Designing a minibinder against a Caudoviricetes transglycosylase

The target was a transglycosylase from unclassified Caudoviricetes, with this sequence: MKRVKKTKLMTKKKNKLNNQPKKESTQTFKVNCDHCEHKFDLTSKQIISKHIEKGVEWRFFECPKCHYRFTTYVGNKEIENLIRFRNTCRAKMKQELQKGAAANQNTYHSYRIQDEQAGHKISGLMAKLKKEINIEKREKEWVSI

The minibinder started from this one: PRRLFQAAIDAVIELAEESGEDVDEAIYRFLSLFFAGSPDEEYREALQEALDEKGFDIDDYLP

Co-folded model of the target and the binder:
Amino acid sequence: MKRVKKTKLMTKKKNKLNNQPKKESTQTFKVNCDHCEHKFDLTSKQIISKHIEKGVEWRFFECPKCHYRFTTYVGNKEIENLIRFRNTCRAKMKQELQKGAAANQNTYHSYRIQDEQAGHKISGLMAKLKKEINIEKREKEWVSI
Amino acid sequence: PRRLFQAAIDAVIELAEESGEDVDEAIYRFLSLFFAGSPDEEYREALQEALDEKGFDIDDYLP
Repeated sequence: MKRVKKTKLMTKKKNKLNNQPKKESTQTFKVNCDHCEHKFDLTSKQIISKHIEKGVEWRFFECPKCHYRFTTYVGNKEIENLIRFRNTCRAKMKQELQKGAAANQNTYHSYRIQDEQAGHKISGLMAKLKKEINIEKREKEWVSI
Repeated sequence: PRRLFQAAIDAVIELAEESGEDVDEAIYRFLSLFFAGSPDEEYREALQEALDEKGFDIDDYLP
């Protein structure tokens, strides 16, 4: 089953919800640590971002028991620029598809190819960057037994 | 961390279905908050596998 990714954005104003306990804006997910099997609650507030040498950003969260660090993102300026480029390609592909029968197939396929090439380049750059910063050592730095 | 992300995806979908929230928006929000919309490529496979089991395509939510 294919789902349409775009949902019409509707702004809903809830006028009177003060009668109920306030919902937290941050969702909590119950997970098990893949490293030590500890059960804990995961929220986005636990994401830590560190800047490492030469403009590298490392984002991770840490198991509260064993302190293993689970990397969610490693990037630098080049990777950020490629991500923006992919967003542009996908926006232009979407615009072309919205033309229906008037769509230019060469234009669409040109952006699709560029998007795919950028994705492959990001993958290679991330792998190289993770090796350069020794991500495996950083992930285990504070692991306790 | 394949099992951890699979559990998280399952929870995201279940919570959205229980609350009546649009599941596509919930998945997009999760990937944006935790992965900045660009997950580590090695983790992308685990996320895609979890989404595939539920009938979703990760490419609908990532750049």

All the structures and binding outcomes here were computed rather than measured.

The first trial changed the binder's arginine 3 to histidine and glutamate 41 to arginine. Due to these changes, the predicted interaction was undermined. Arg3, in the opening loop, had formed salt bridges with the target's Asp34 and Glu37, which a shorter, mostly neutral histidine would struggle to keep. Glu41, in the third helix, had only grazed the target's Ser123. The variant could not be placed reliably, so either change may have been responsible, and the starting design stayed.

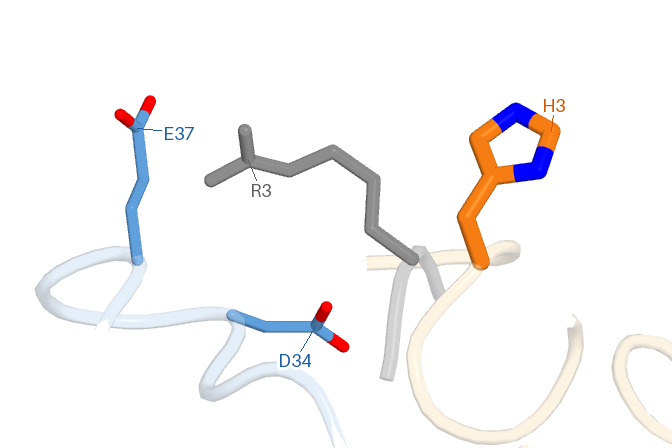
Binder arginine 3 to histidine, with the old side chain in gray, the new one in orange, and the target's Asp34 and Glu37 in blue. Only one of the repeated predictions is pictured each time, with dashes for its possible hydrogen bonds; the description keeps to bonds found in a majority of the models.

The second trial changed the binder's phenylalanine 35 to tryptophan and glutamate 41 to glutamine. Modelled binding under this pair was severely impaired. Phe35, in the loop after the second helix, had rested against the target's Thr72, and Glu41 had lain at the edge of target Ser123. Perhaps the larger ring did not fit, but with no dependable complex to inspect, that remained a guess. Both changes were dropped.

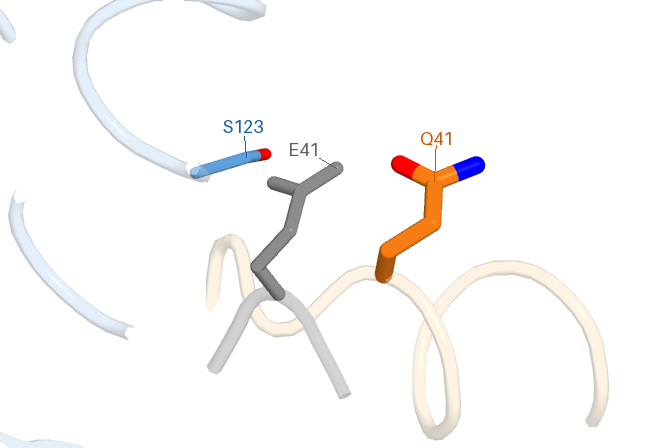
Binder glutamate 41 to glutamine, beside the target's Ser123.

Next came the binder's leucine 4 to valine and alanine 11 to asparagine. Predicted affinity for this variant went up, and it became the best design so far. Leu4 had packed against the target's Val31 and Phe61, with a backbone hydrogen bond to Asp34. Val4 kept that packing, extended it to the target's Asp34 and Phe70, and bonded backbone to backbone with Asn32. Valine favors an extended backbone, which may have suited lying alongside a target strand.

The binder also shifted. Its Arg2 traded a backbone bond to target Asp34 for a salt bridge, which Arg3 lost. Arg2 also replaced binder Pro1 against target Phe70 and gained a hydrogen bond to target Tyr68. In the first helix, Ala11 had brushed target Phe29, while Asn11 made no lasting contact, though an indirect contribution could not be excluded.

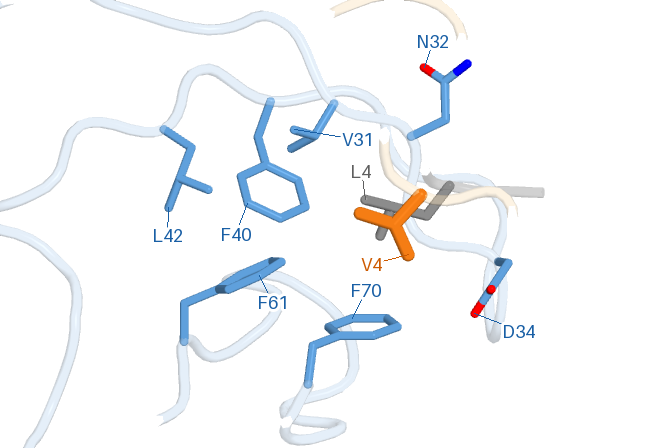
Binder leucine 4 to valine, among target residues including Val31, Asn32, Asp34, Phe61 and Phe70.

On that new binder, the fourth trial changed phenylalanine 30 to glutamine and leucine 33 to phenylalanine. The modelled interaction was badly undermined as a result. Both original residues, in the second helix, had leaned on the target's Phe29, and Leu33 also on its Ser44. A polar glutamine may have weakened this hydrophobic cluster, or the new ring may have crowded it. No trustworthy arrangement emerged, and the pair was discarded.

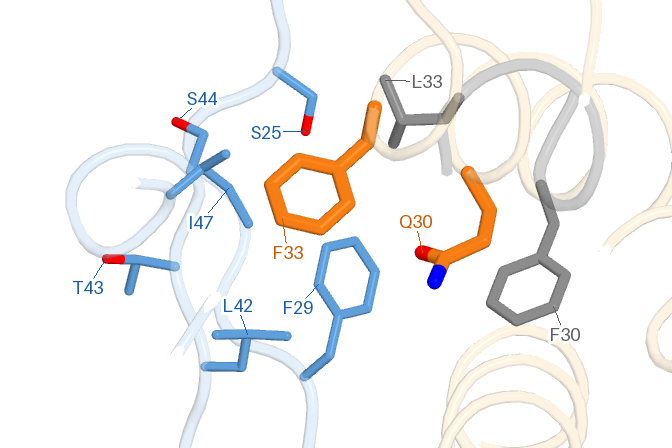
Binder leucine 33 to phenylalanine and phenylalanine 30 to glutamine, near the target's Phe29, Leu42, Ser44 and Ile47.

The fifth trial changed the binder's tyrosine 28 to arginine and proline 63 to glutamine. Predicted binding was roughly preserved. In the second helix, Tyr28 had just reached the target's Arg90, whereas Arg28 found no regular partner. At the chain's end, Pro63 had sat against target Arg86 and Glu116, whereas Gln63 only skimmed Arg90. The binder shifted, its Asp40 stopped packing against target Lys130, and its Glu42 approached the like-charged target Glu139. These contacts apparently mattered little on balance, and neither change was kept.

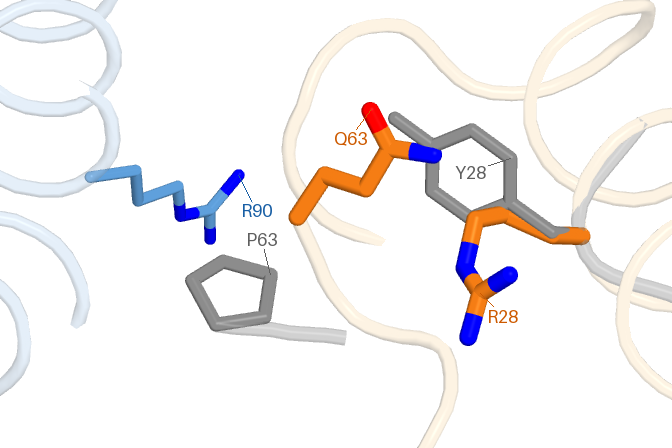
Binder proline 63 to glutamine and tyrosine 28 to arginine near target Arg90, with the old binder laid onto the new pose.

Then came the binder's phenylalanine 30 to tyrosine and alanine 36 to glycine. Predicted affinity went down sharply against the best design so far, and no binding position was convincing. Tyrosine added a hydroxyl to a ring that had packed against target Phe29. Glycine removed a methyl group that had lightly touched the target's Tyr73, Ile83 and Met126. A buried polar group or a floppier loop could each have explained the loss.

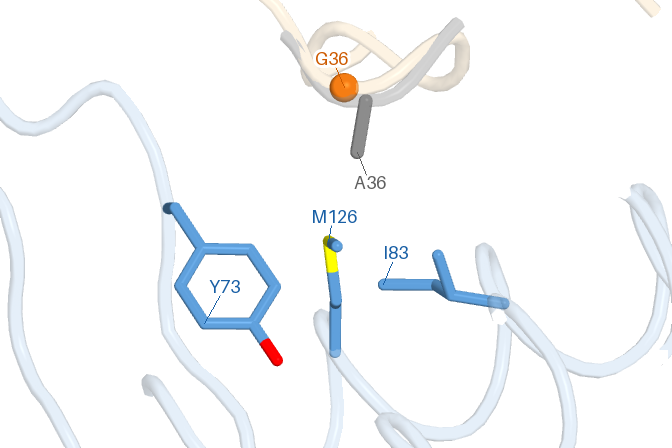
Binder alanine 36 to glycine, overlaid on the earlier pose, with the target's Tyr73, Ile83 and Met126.

The seventh trial changed the binder's phenylalanine 34 to isoleucine and phenylalanine 35 to leucine. Due to this pair, the computed interaction was greatly undermined, and its geometry became uncertain. Phe34, ending the second helix, had nestled among the target's Phe29, Leu42 and Ile47, while Phe35 had made only glancing contact with target Thr72. Both replacements were still hydrophobic, which suggested that ring size or shape mattered at one or both positions.

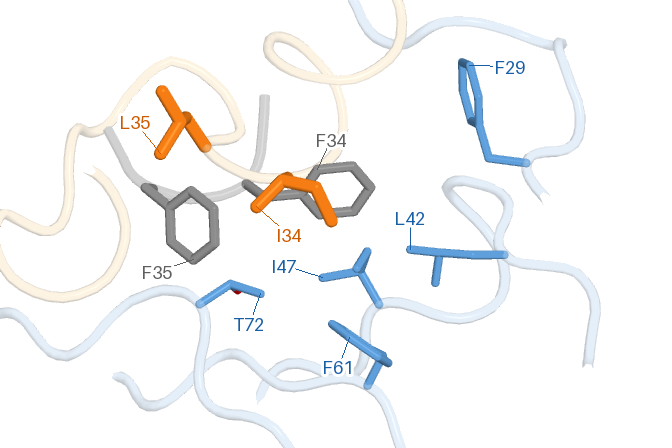
Binder phenylalanine 34 to isoleucine and phenylalanine 35 to leucine, with the target's Phe29, Leu42, Ile47, Phe61 and Thr72.

The eighth trial changed the binder's glutamate 17 to lysine and tyrosine 28 to phenylalanine. Expected binding under these changes was about the same, and they were not carried forward. Position 17, in the first helix, held no stable target contact with either charge. Phe28 lost the tyrosine's faint touch on target Arg90, and binder Asp40 again lost its packing against target Lys130. Both changed positions seemed peripheral in this design.

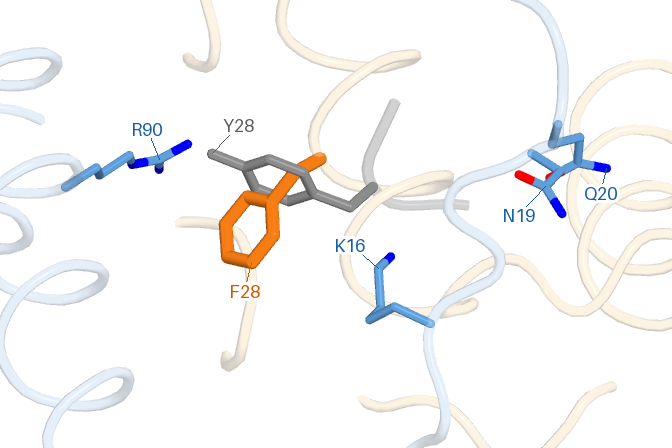
Binder tyrosine 28 to phenylalanine, with the target's Lys16, Asn19, Gln20 and Arg90.

In the ninth trial, the binder changes were phenylalanine 30 to isoleucine and leucine 33 to tryptophan. Predicted affinity fell far below that of the best design so far. The original pair had shared the target's Phe29, with Leu33 also reaching its Ser44. Shrinking one and enlarging the other plausibly spoiled that fit, although the new contacts could not be established.

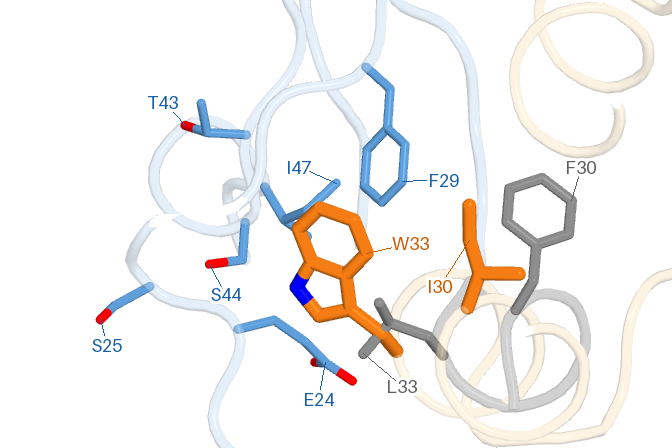
Binder leucine 33 to tryptophan and phenylalanine 30 to isoleucine, near the target's Phe29, Thr43, Ser44 and Ile47.

The tenth trial combined the binder's phenylalanine 30 to tyrosine with aspartate 60 to glutamate. Modelled binding was heavily impaired, leaving no reliable placement. Asp60, in the tail, had formed a salt bridge with target Lys5, and glutamate retained the necessary charge. Since Tyr30 had now accompanied a large loss with two different partners, its hydroxyl near target Phe29 was the likelier cause, though it was not tested alone.

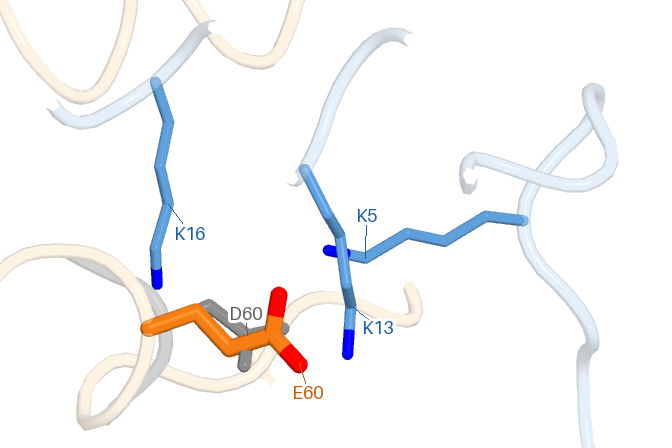
Binder aspartate 60 to glutamate, overlaid on the earlier pose, with the target's Lys5, Lys13 and Lys16.

Next were the binder's glutamate 25 to aspartate and leucine 33 to lysine. Predicted affinity for this variant went down, and it was set aside. Position 25, in the second helix, had no persistent target contact before or after. Lys33 still lay against target Phe29, presumably through its carbon chain, but lost the leucine's contact with target Ser44. A flexible, charged side chain probably covered this patch less well.

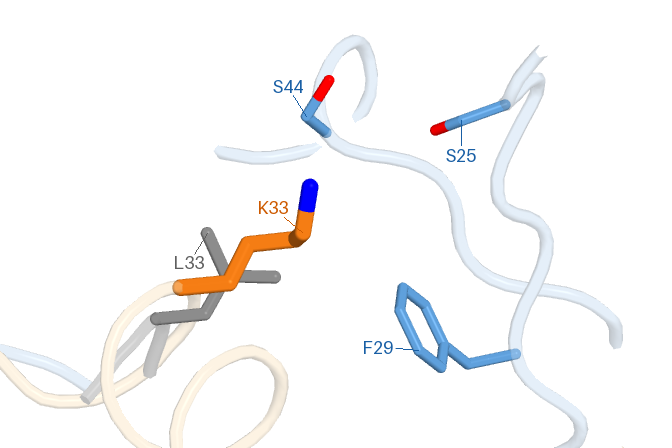
Binder leucine 33 to lysine, with the target's Ser25, Phe29 and Ser44.

The twelfth trial changed the binder's tyrosine 28 to alanine and phenylalanine 34 to aspartate. Due to these changes, the predicted interaction was deeply undermined, and no clear complex formed. Tyr28, at the fringe of target Arg90, had already tolerated two replacements. Suspicion therefore fell on Asp34, which put a small, charged group where a ring had met the target's hydrophobic Phe29, Leu42 and Ile47.

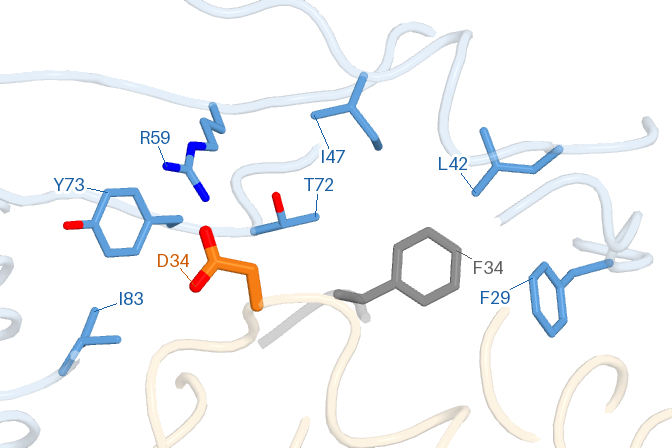
Binder phenylalanine 34 to aspartate, overlaid on the earlier pose, with target residues including Phe29, Leu42, Ile47 and Thr72.

The thirteenth trial changed the binder's aspartate 22 to serine and serine 38 to arginine, both in loops. Predicted binding was improved, making this the best design so far. Ser22 gave up the aspartate's marginal contact with target Lys12. Ser38 had scarcely reached Gly119, Ser123 and Met126 on a target helix, whereas Arg38 packed against Gly119 and hydrogen-bonded to Ser123. Glycine leaves room on a helix surface, and arginine's length may have let it use that space, although the two changes were not separated.

The binder shifted as well. Its Phe34 regained a backbone hydrogen bond to target Thr72, seen in the starting design, and Phe35 settled back against that threonine. Binder Pro63 exchanged its packing against target Arg86 for a backbone hydrogen bond.

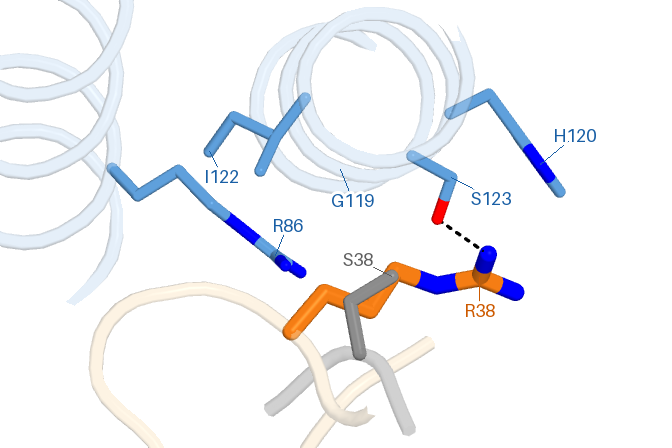
Binder serine 38 to arginine, with the target's Arg86, Gly119, His120, Ile122 and Ser123.

From there, the fourteenth trial changed the binder's serine 32 to glutamate and alanine 36 to proline. Predicted affinity went up, and both were carried forward. In the second helix, Ser32 had lacked a steady partner, while Glu32 lightly touched the target's Asn87 and Arg90. Pro36 lay against target Tyr73, just as alanine had. Binder Tyr28 gained packing against Arg90, although binder Glu42 moved near the like-charged target Glu139. Glutamate's attraction to arginine or proline's stiffening of the loop may have helped, but the contacts did not settle which.

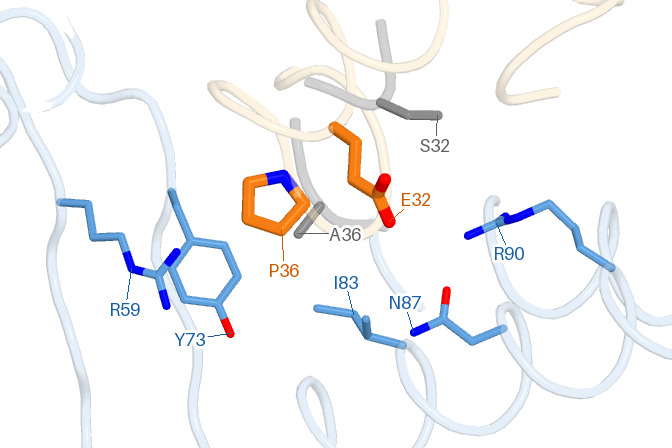
Binder alanine 36 to proline and serine 32 to glutamate, with the target's Arg59, Tyr73, Ile83, Asn87 and Arg90.

The fifteenth trial changed the binder's arginine 3 to glutamate and phenylalanine 5 to alanine. With this pair, the modelled interaction was severely undermined, and the binder's position was left in doubt. Arg3 had made a backbone hydrogen bond to target Asp34, and Phe5 had covered the target's Val31, Leu42 and Phe61. Alanine probably left that hydrophobic surface unfilled, while glutamate may have been repelled by Asp34.

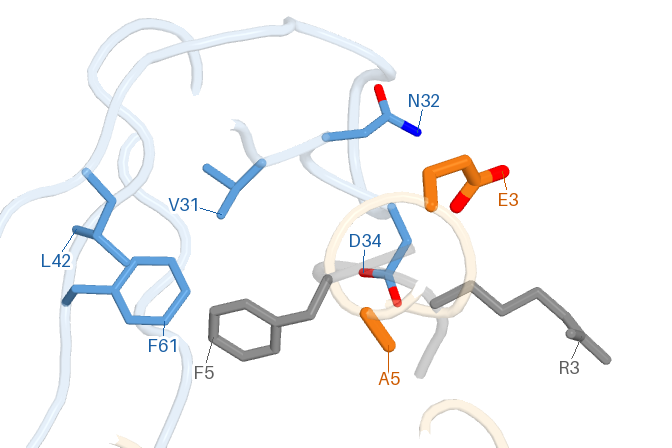
Binder phenylalanine 5 to alanine and arginine 3 to glutamate, overlaid on the earlier pose, with the target's Val31, Asn32, Asp34, Leu42 and Phe61.

The sixteenth trial changed the binder's phenylalanine 30 to arginine and glutamate 32 to methionine. Computed binding was greatly impaired, with no credible placement. Arginine put a charge where the ring had met target Phe29, and methionine removed the negative charge near target Asn87 and Arg90. Either could have hurt, but the large loss matched every other variant lacking Phe30.

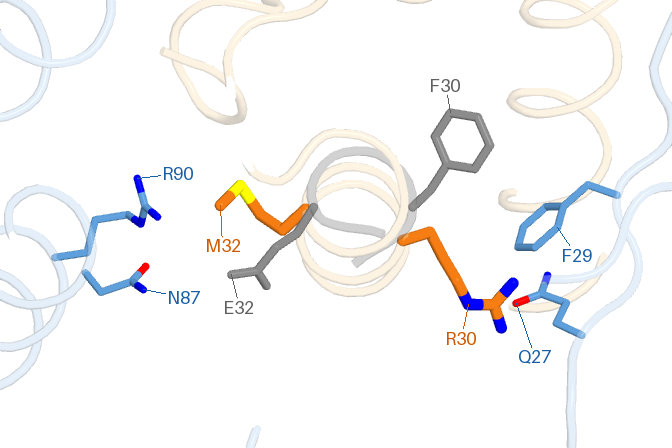
Binder phenylalanine 30 to arginine and glutamate 32 to methionine, overlaid on the earlier pose, with the target's Gln27, Phe29, Asn87 and Arg90.

The best design overall thus came from the fourteenth trial, carrying Val4, Asn11, Ser22, Glu32, Pro36 and Arg38. It was predicted to bind far better than the start, and its interface was modelled with confidence. This was its sequence: PRRVFQAAIDNVIELAEESGESVDEAIYRFLELFFPGRPDEEYREALQEALDEKGFDIDDYLP

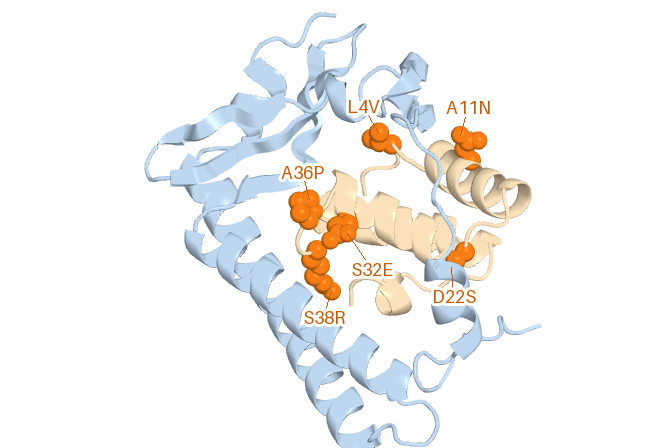
The final complex, with the target in pale blue, the binder in pale orange, and side chains that differ from the start as orange spheres.

So what did this target want from a binder? The predictions favored closely fitted hydrophobic side chains over its strands: binder Phe30 and Leu33 against target Phe29, and binder Phe34 among target Phe29, Leu42 and Ile47. In the binder's opening loop, they favored Val4 and Phe5 over target Val31 and Phe61, with a positive Arg2 beside target Asp34. Further along, they favored binder Phe35 and Pro36 against target Thr72 and Tyr73, a long hydrogen-bond donor at position 38 reaching target Ser123, and acidic residues at 32 near target Arg90 and at 40 and 42 near target Lys130.

Because the changes came in pairs, each single-position preference remained an inference. The predictions argued most consistently against replacing binder Phe30, even with tyrosine. They also disfavored variants that removed the binder's rings at 5 or 34, resized Phe35, put charge or extra bulk at 33, or gave up Arg3 or Glu41.